Interviewer: The target is a pyridoxamine 5'-phosphate oxidase family protein from Streptosporangiaceae.

Target sequence: MMELSDLEGLRLVSVTAALFTHRSDAPELLHVWLRLETTTVVVRDTADWALRITPDEPEESYAMEELGSRVDIVPAPAEVPFVRHVGERLVRVTKGFDAEDPARWVEAEFVFETGRVIAEAFGGDLRLSRGPG

Starting nanobody, numbered sequentially along the chain: EVQLVESGGGLVQTGGSLRLSCTASGSISRFAFIGWYRQVPGTQYELVAGISSNGGINYEDSVKGRFTISRDNAKNTLYLQMNSLKPEDTGMYYCAGFDKYLQSPSWGQGTQVTVSS

Computed backbone of the complex, before any changes:
Amino acid sequence: MMELSDLEGLRLVSVTAALFTHRSDAPELLHVWLRLETTTVVVRDTADWALRITPDEPEESYAMEELGSRVDIVPAPAEVPFVRHVGERLVRVTKGFDAEDPARWVEAEFVFETGRVIAEAFGGDLRLSRGPG
Amino acid sequence: EVQLVESGGGLVQTGGSLRLSCTASGSISRFAFIGWYRQVPGTQYELVAGISSNGGINYEDSVKGRFTISRDNAKNTLYLQMNSLKPEDTGMYYCAGFDKYLQSPSWGQGTQVTVSS
Repeated sequence: MMELSDLEGLRLVSVTAALFTHRSDAPELLHVWLRLETTTVVVRDTADWALRITPDEPEESYAMEELGSRVDIVPAPAEVPFVRHVGERLVRVTKGFDAEDPARWVEAEFVFETGRVIAEAFGGDLRLSRGPG
Repeated sequence: EVQLVESGGGLVQTGGSLRLSCTASGSISRFAFIGWYRQVPGTQYELVAGISSNGGINYEDSVKGRFTISRDNAKNTLYLQMNSLKPEDTGMYYCAGFDKYLQSPSWGQGTQVTVSS
């Protein structure tokens, strides 16, 4: 069973994104895979509004013709905060829990050599942002 | 599996109004896109109106200004307010969306809308 501390010290090799598109609308980020030196993990939210980070490999793109929608599995766009840290070692990963439900894991802070990325499960979305400092 | 259940269809005269509801058995926020589709049997589904999770709203050209889509995340319900109804709006209306956690489409059973002259 993987612990988040097992990722510490590993270099981030690449970032892959799952992007949802309906017709010609702007794509929406669903989740990302972080490929580290010895393992790949998916960073995603769950139906229970929690964060999940588990070993997983990117899948293939697919389309849903009757809805007019598709999911593209592509190298993560530069706007995804993890991308600027490709090539850096992950120094530390810490969990954050919901203030009103302390058993619910809702946040992870990824500390890289040159900065931080915050992943949050919030209101049915995965949010990724640059951390302070 | 999250189920979508439509209600509010019926028979109405030209110029009348109806409000359709689509209640999800789970969180409606799980849909990256959810909307109303309509079909006359033997034809392709036509998107009538839809909402993406980022709030973008799409309407089919023939319903713009007459129909309004909305959702209430607290009630897990999607609505379609249909005003100034015309006979050509007649059809089976389905609530459908992409469930991003199951990574699959979900479709309701449909509700019939019939607009008489």

Designer: All structures and effects on binding here are computed, not measured.

Interviewer: What does F98W+Q103E do in the binder's CDR3?

Designer: Predicted affinity falls. W98 meets the same target residues as phenylalanine: F20, M64 and V71. E103 gains a salt bridge to target R44 but sits near target E59, so repulsion may offset the gain. Either replacement could be responsible, and the starting design remains the template.

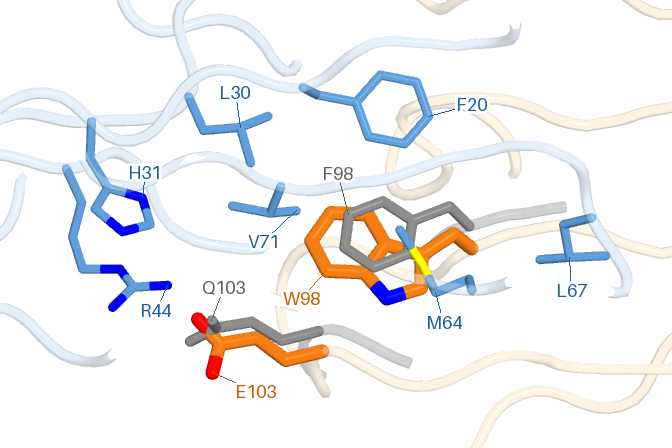
F98W+Q103E, with old side chains gray, new ones orange, and target residues, including F20, R44 and M64, blue. The close-ups each come from a single predicted structure, whose polar contacts are dashed; only those that persist from model to model count as bonds in the text.

Interviewer: And F33Y+N58Y, in CDR1 and CDR2?

Designer: The calculation strongly disfavors it. In the template, F33 rests against target F20 and H22, and N58 hydrogen-bonds to target D25. This candidate cannot be placed reliably, so what the tyrosines do is unknown.

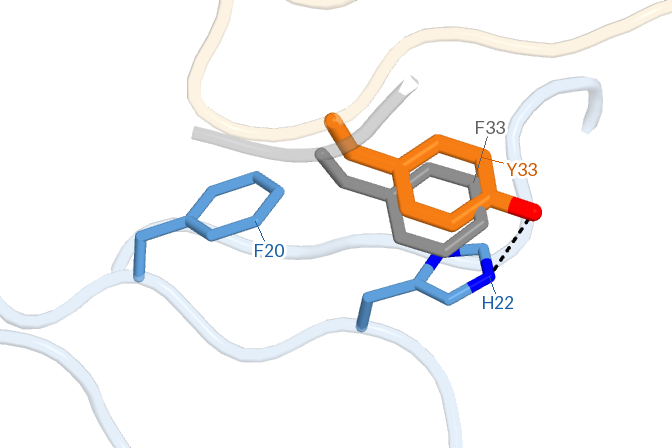
F33Y beside target F20 and H22.

Interviewer: How about S29T+G56T, in the same loops?

Designer: Predicted affinity rises, making this the template. Position 29 has no stable target contact before or after, and T56 adds only a glancing touch on target D25. The contacts don't explain the gain.

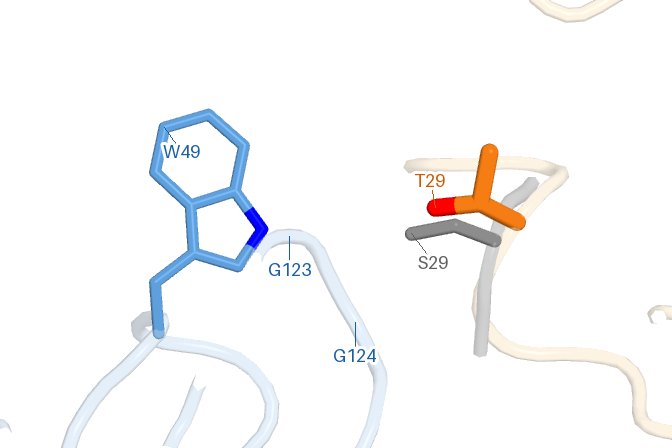
S29T with target W49, G123 and G124.

Interviewer: What happens with Y101F+Q103M in CDR3?

Designer: It is predicted to improve binding, and both replacements are kept. Without the hydroxyl, F101 loses a hydrogen bond to target D45, but lies against target D45, T46, A47, W49 and G124, its backbone bonding to target R44. Where glutamine only grazed the surface, M103 settles against target L30, H31 and V71, with a backbone hydrogen bond to target Y62. Better nonpolar packing plausibly helps, though neither replacement can take the credit alone.

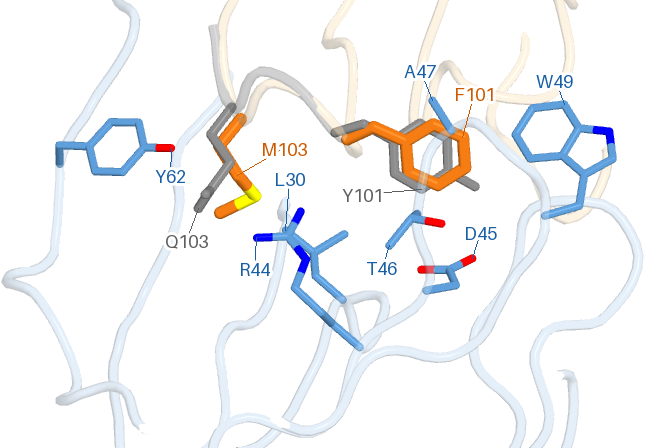
Y101F+Q103M among target L30, R44, D45, W49 and Y62.

Interviewer: And S27V+F33L in CDR1?

Designer: Predicted affinity is much lower. V27 still touches target W49, L33 still meets target F20 and H22, and binder P105 even gains contact with target L67. No lost contact accounts for it, though leucine may fit those rings less well than phenylalanine.

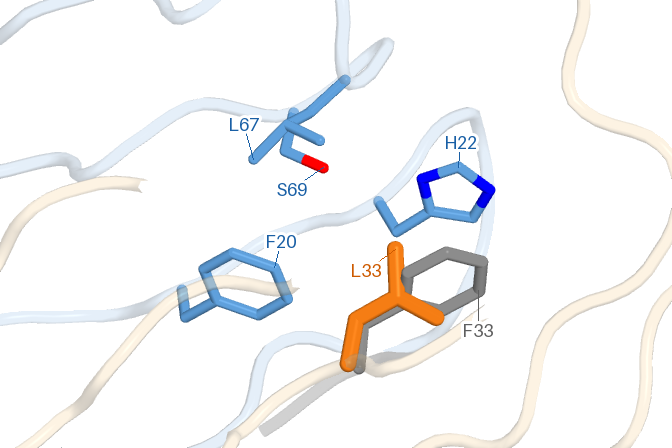
F33L with target F20, H22, L67 and S69.

Interviewer: What about A32L+F101S, spanning CDR1 and CDR3?

Designer: It is predicted to impair binding severely. L32 reaches target L30 as well as F20, but S101 retains only target A47 from the ring's broad footprint. Binder N58 also loses its bond to target D25, while binder K100 gains a salt bridge to target D45. The missing ring is one likely cause.

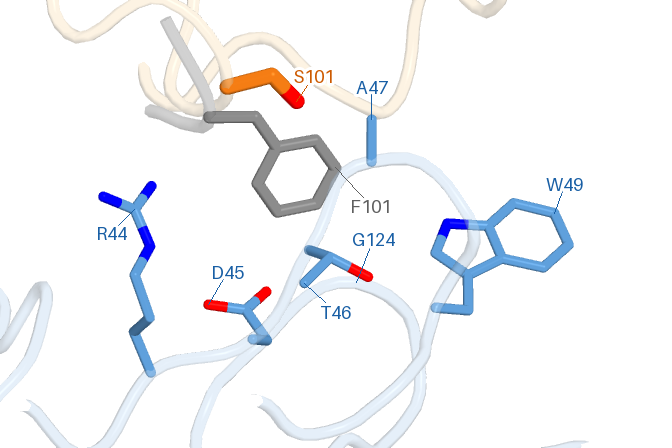
F101S with target R44, D45, T46, A47 and W49.

Interviewer: How does S52R+N58S fare in CDR2?

Designer: Predicted affinity is essentially unchanged, so the template stays. S52 had no lasting partner, whereas R52 forms salt bridges with target D25 and E28, touches target F20 and bonds to the backbone of target A26. S58 gives up the bond to target D25. Gain and loss may cancel.

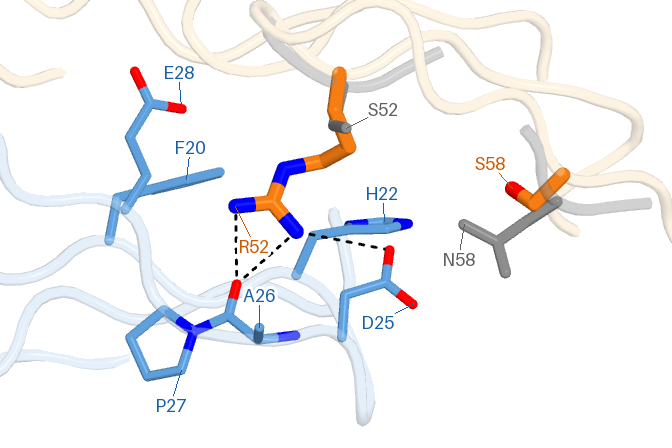
S52R+N58S near target F20, D25, A26 and E28.

Interviewer: And S52H+F101W?

Designer: The calculation rates it about level with the template, which stands. H52 gains a hydrogen bond to target D25. W101 keeps contact with target R44 through A47 but loses target W49 and G124, so the bigger ring brings no wider coverage.

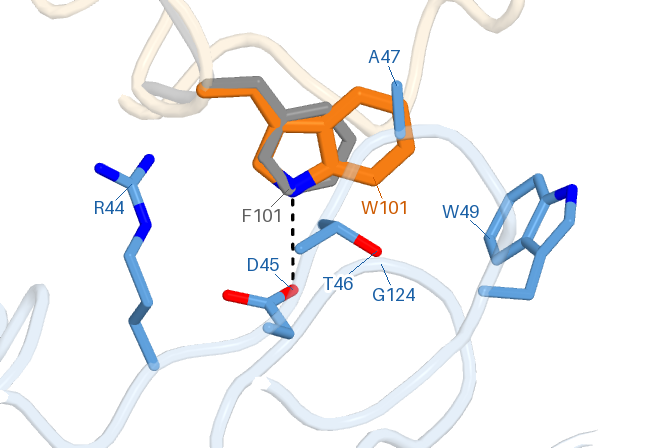
F101W with target R44, D45, A47, W49 and G124.

Interviewer: What comes of S53R+M103E?

Designer: Predicted affinity falls. In CDR2, R53 trades serine's bond to target E28 for bonds to the target backbone at G123 and G124 and a salt bridge with target D125. Binder K100 switches from target D125 to D45, and binder F101 loses its bond to target R44. E103 exchanges methionine's packing for a salt bridge to that arginine, again near target E59. The new charge pairs apparently don't repay what they displace.

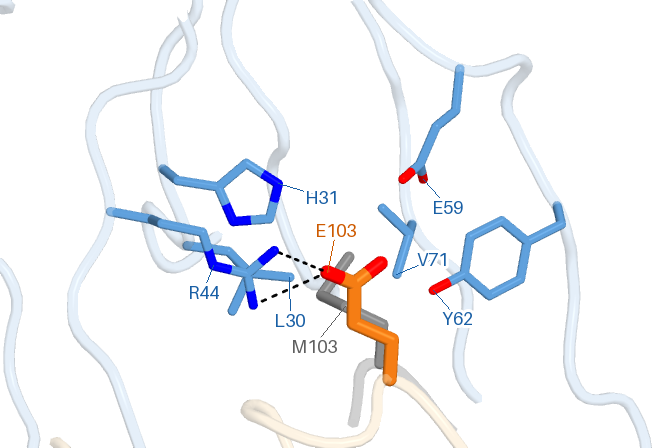
M103E among target L30, H31, R44, E59 and V71.

Interviewer: What about A32M+S52R+F98Y, across all three loops?

Designer: This candidate is disfavored by the calculation. M32 extends to target E28 and L30, R52 again pairs with target D25 and E28, and Y98 adds a hydrogen bond to target Y62. However, binder K100, F101 and M103 lose contact with target L30, G124 and V71, respectively. The added bulk may unsettle CDR3.

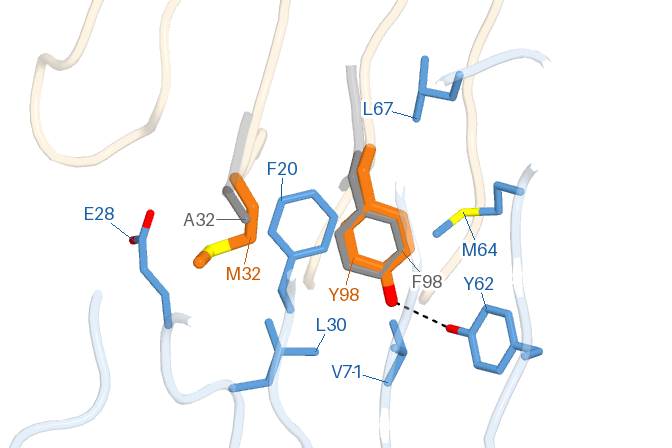
A32M+F98Y with target F20, E28, L30 and Y62.

Interviewer: And A32G+N58R?

Designer: Predicted affinity falls steeply. Glycine removes the methyl group that touched target F20, and arginine replaces the asparagine bonded to target D25. Arginine might seem suited to that acid, but the modelled complex is too uncertain to show any pairing.

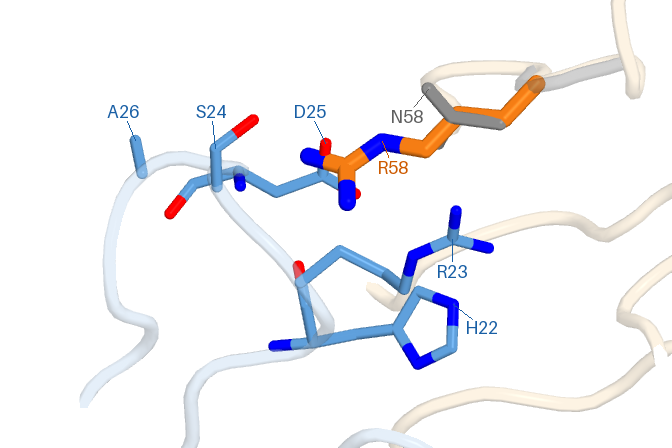
N58R overlaid on the template's pose, near target H22, R23 and D25.

Interviewer: How does S53G+T56R+A96W do?

Designer: It is heavily disfavored by the calculation. R56 leans on target D25, and W96 in CDR3 on target L67, where their predecessors only brushed. But G53 loses the hydrogen bond to target E28, and binder Y45, F98 and F101 lose target E66, L30 and G124, respectively. Such scattered losses suggest that the binder shifts.

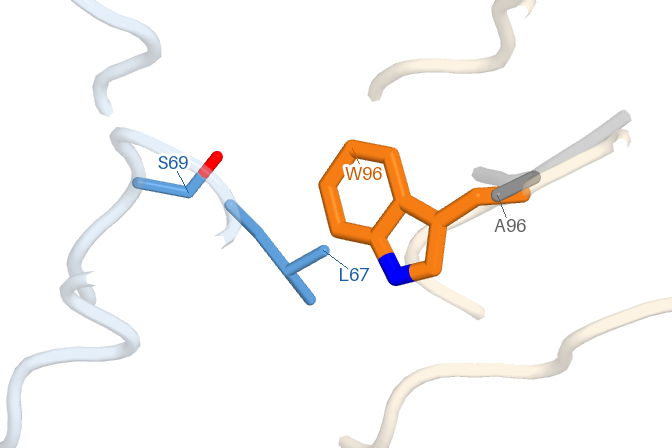
A96W beside target L67 and S69.

Interviewer: What does R30N+F33L+K100R give?

Designer: Predicted affinity is lower. Position 30 in CDR1 skims target A47 either way, and L33 keeps target F20 and H22. R100 adds a salt bridge to target E28 but loses lysine's backbone bond to target R44. Both candidates carrying F33L do worse, which casts suspicion on leucine without isolating it.

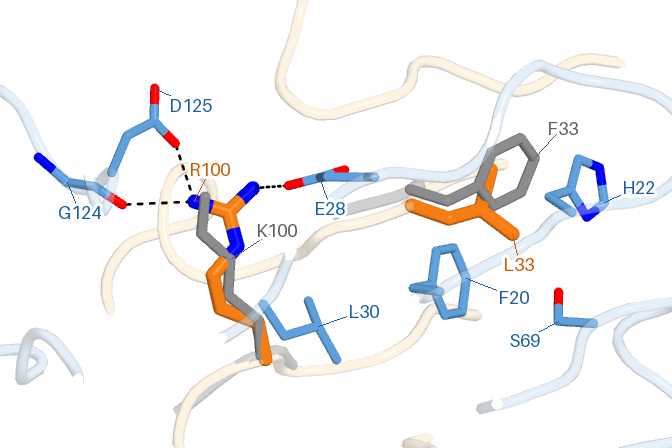
F33L+K100R with target F20, H22, E28 and D125.

Interviewer: And A32S+S52L+L102A?

Designer: The calculation favors it, and it becomes the template. S32 keeps target F20 while adding a hydrogen bond to target E28, and L52 gains contact with target D25. Position 102 in CDR3 has no persistent contact either way. Binder F101 loses its links to target R44 and G124. Serine may help by adding a bond with little bulk, but the gain belongs to the three replacements together.

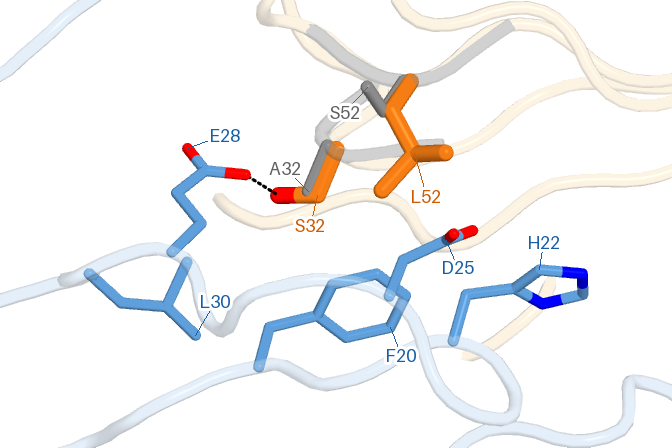
A32S+S52L near target F20, D25 and E28.

Interviewer: What happens with T29Y+K100N?

Designer: It is predicted to impair binding greatly. T29 only grazed target W49, but K100 formed salt bridges with target E28 and D125 and hydrogen bonds with target R44 and G124. Neutral asparagine cannot supply those bridges, a plausible cause, although no dependable structure emerges and the tyrosine may contribute.

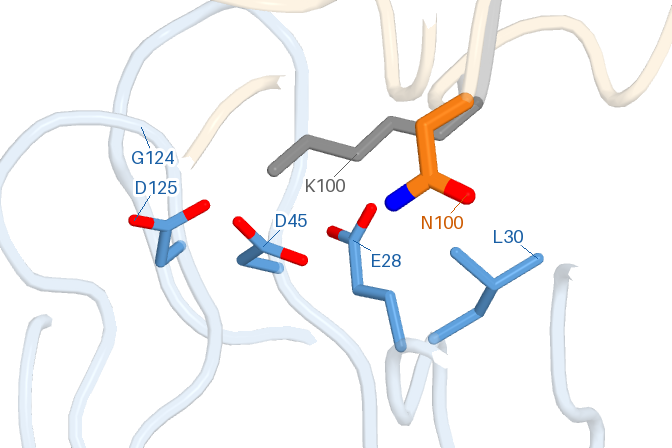
K100N overlaid on the template's pose, near target E28, G124 and D125.

Interviewer: Which design is best overall?

Designer: The one carrying S29T+A32S+S52L+G56T+Y101F+L102A+Q103M. Its predicted affinity is far higher than the starting design's, and its interface is modelled with confidence.

Its sequence: EVQLVESGGGLVQTGGSLRLSCTASGSITRFSFIGWYRQVPGTQYELVAGILSNGTINYEDSVKGRFTISRDNAKNTLYLQMNSLKPEDTGMYYCAGFDKFAMSPSWGQGTQVTVSS

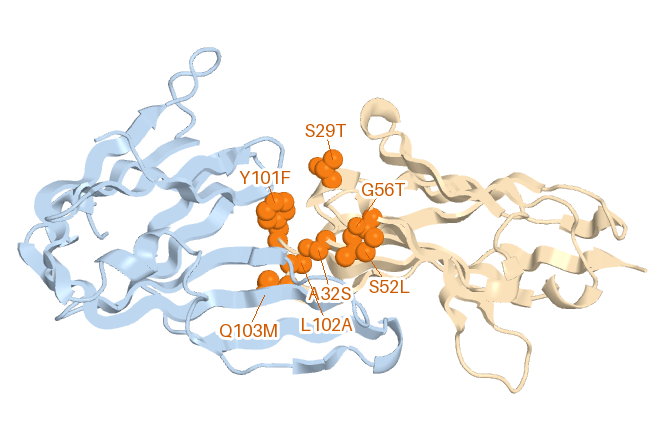
The final complex, target pale blue and binder pale orange, with side chains that differ from the start as orange spheres.

Interviewer: What does this target want from a binder?

Designer: The predictions favor a largely nonpolar CDR3 face: F98 against target F20, L30, M64 and V71, F101 along target D45 to A47, and M103 against target L30, H31 and V71. Among these, binder K100 supplies a positive charge for target E28 and D125.

In the other loops, they favor F33 on target F20 and H22, small hydroxyl side chains at 32 and 53 for target E28, and L52 and N58 beside target D25. The binder's unchanged framework completes the interface, with Y37, Y45 and W107 around target E66 and L67, and L47 on target H22 and R23.

Because replacements come in groups, single-position advice is inference. Still, the predictions argue against glutamate at binder position 103, serine at 101, large side chains at 32, 58 or 96, and replacing F33, S53, F98 or K100. They give no advantage to extra salt bridges that come at the cost of existing contacts.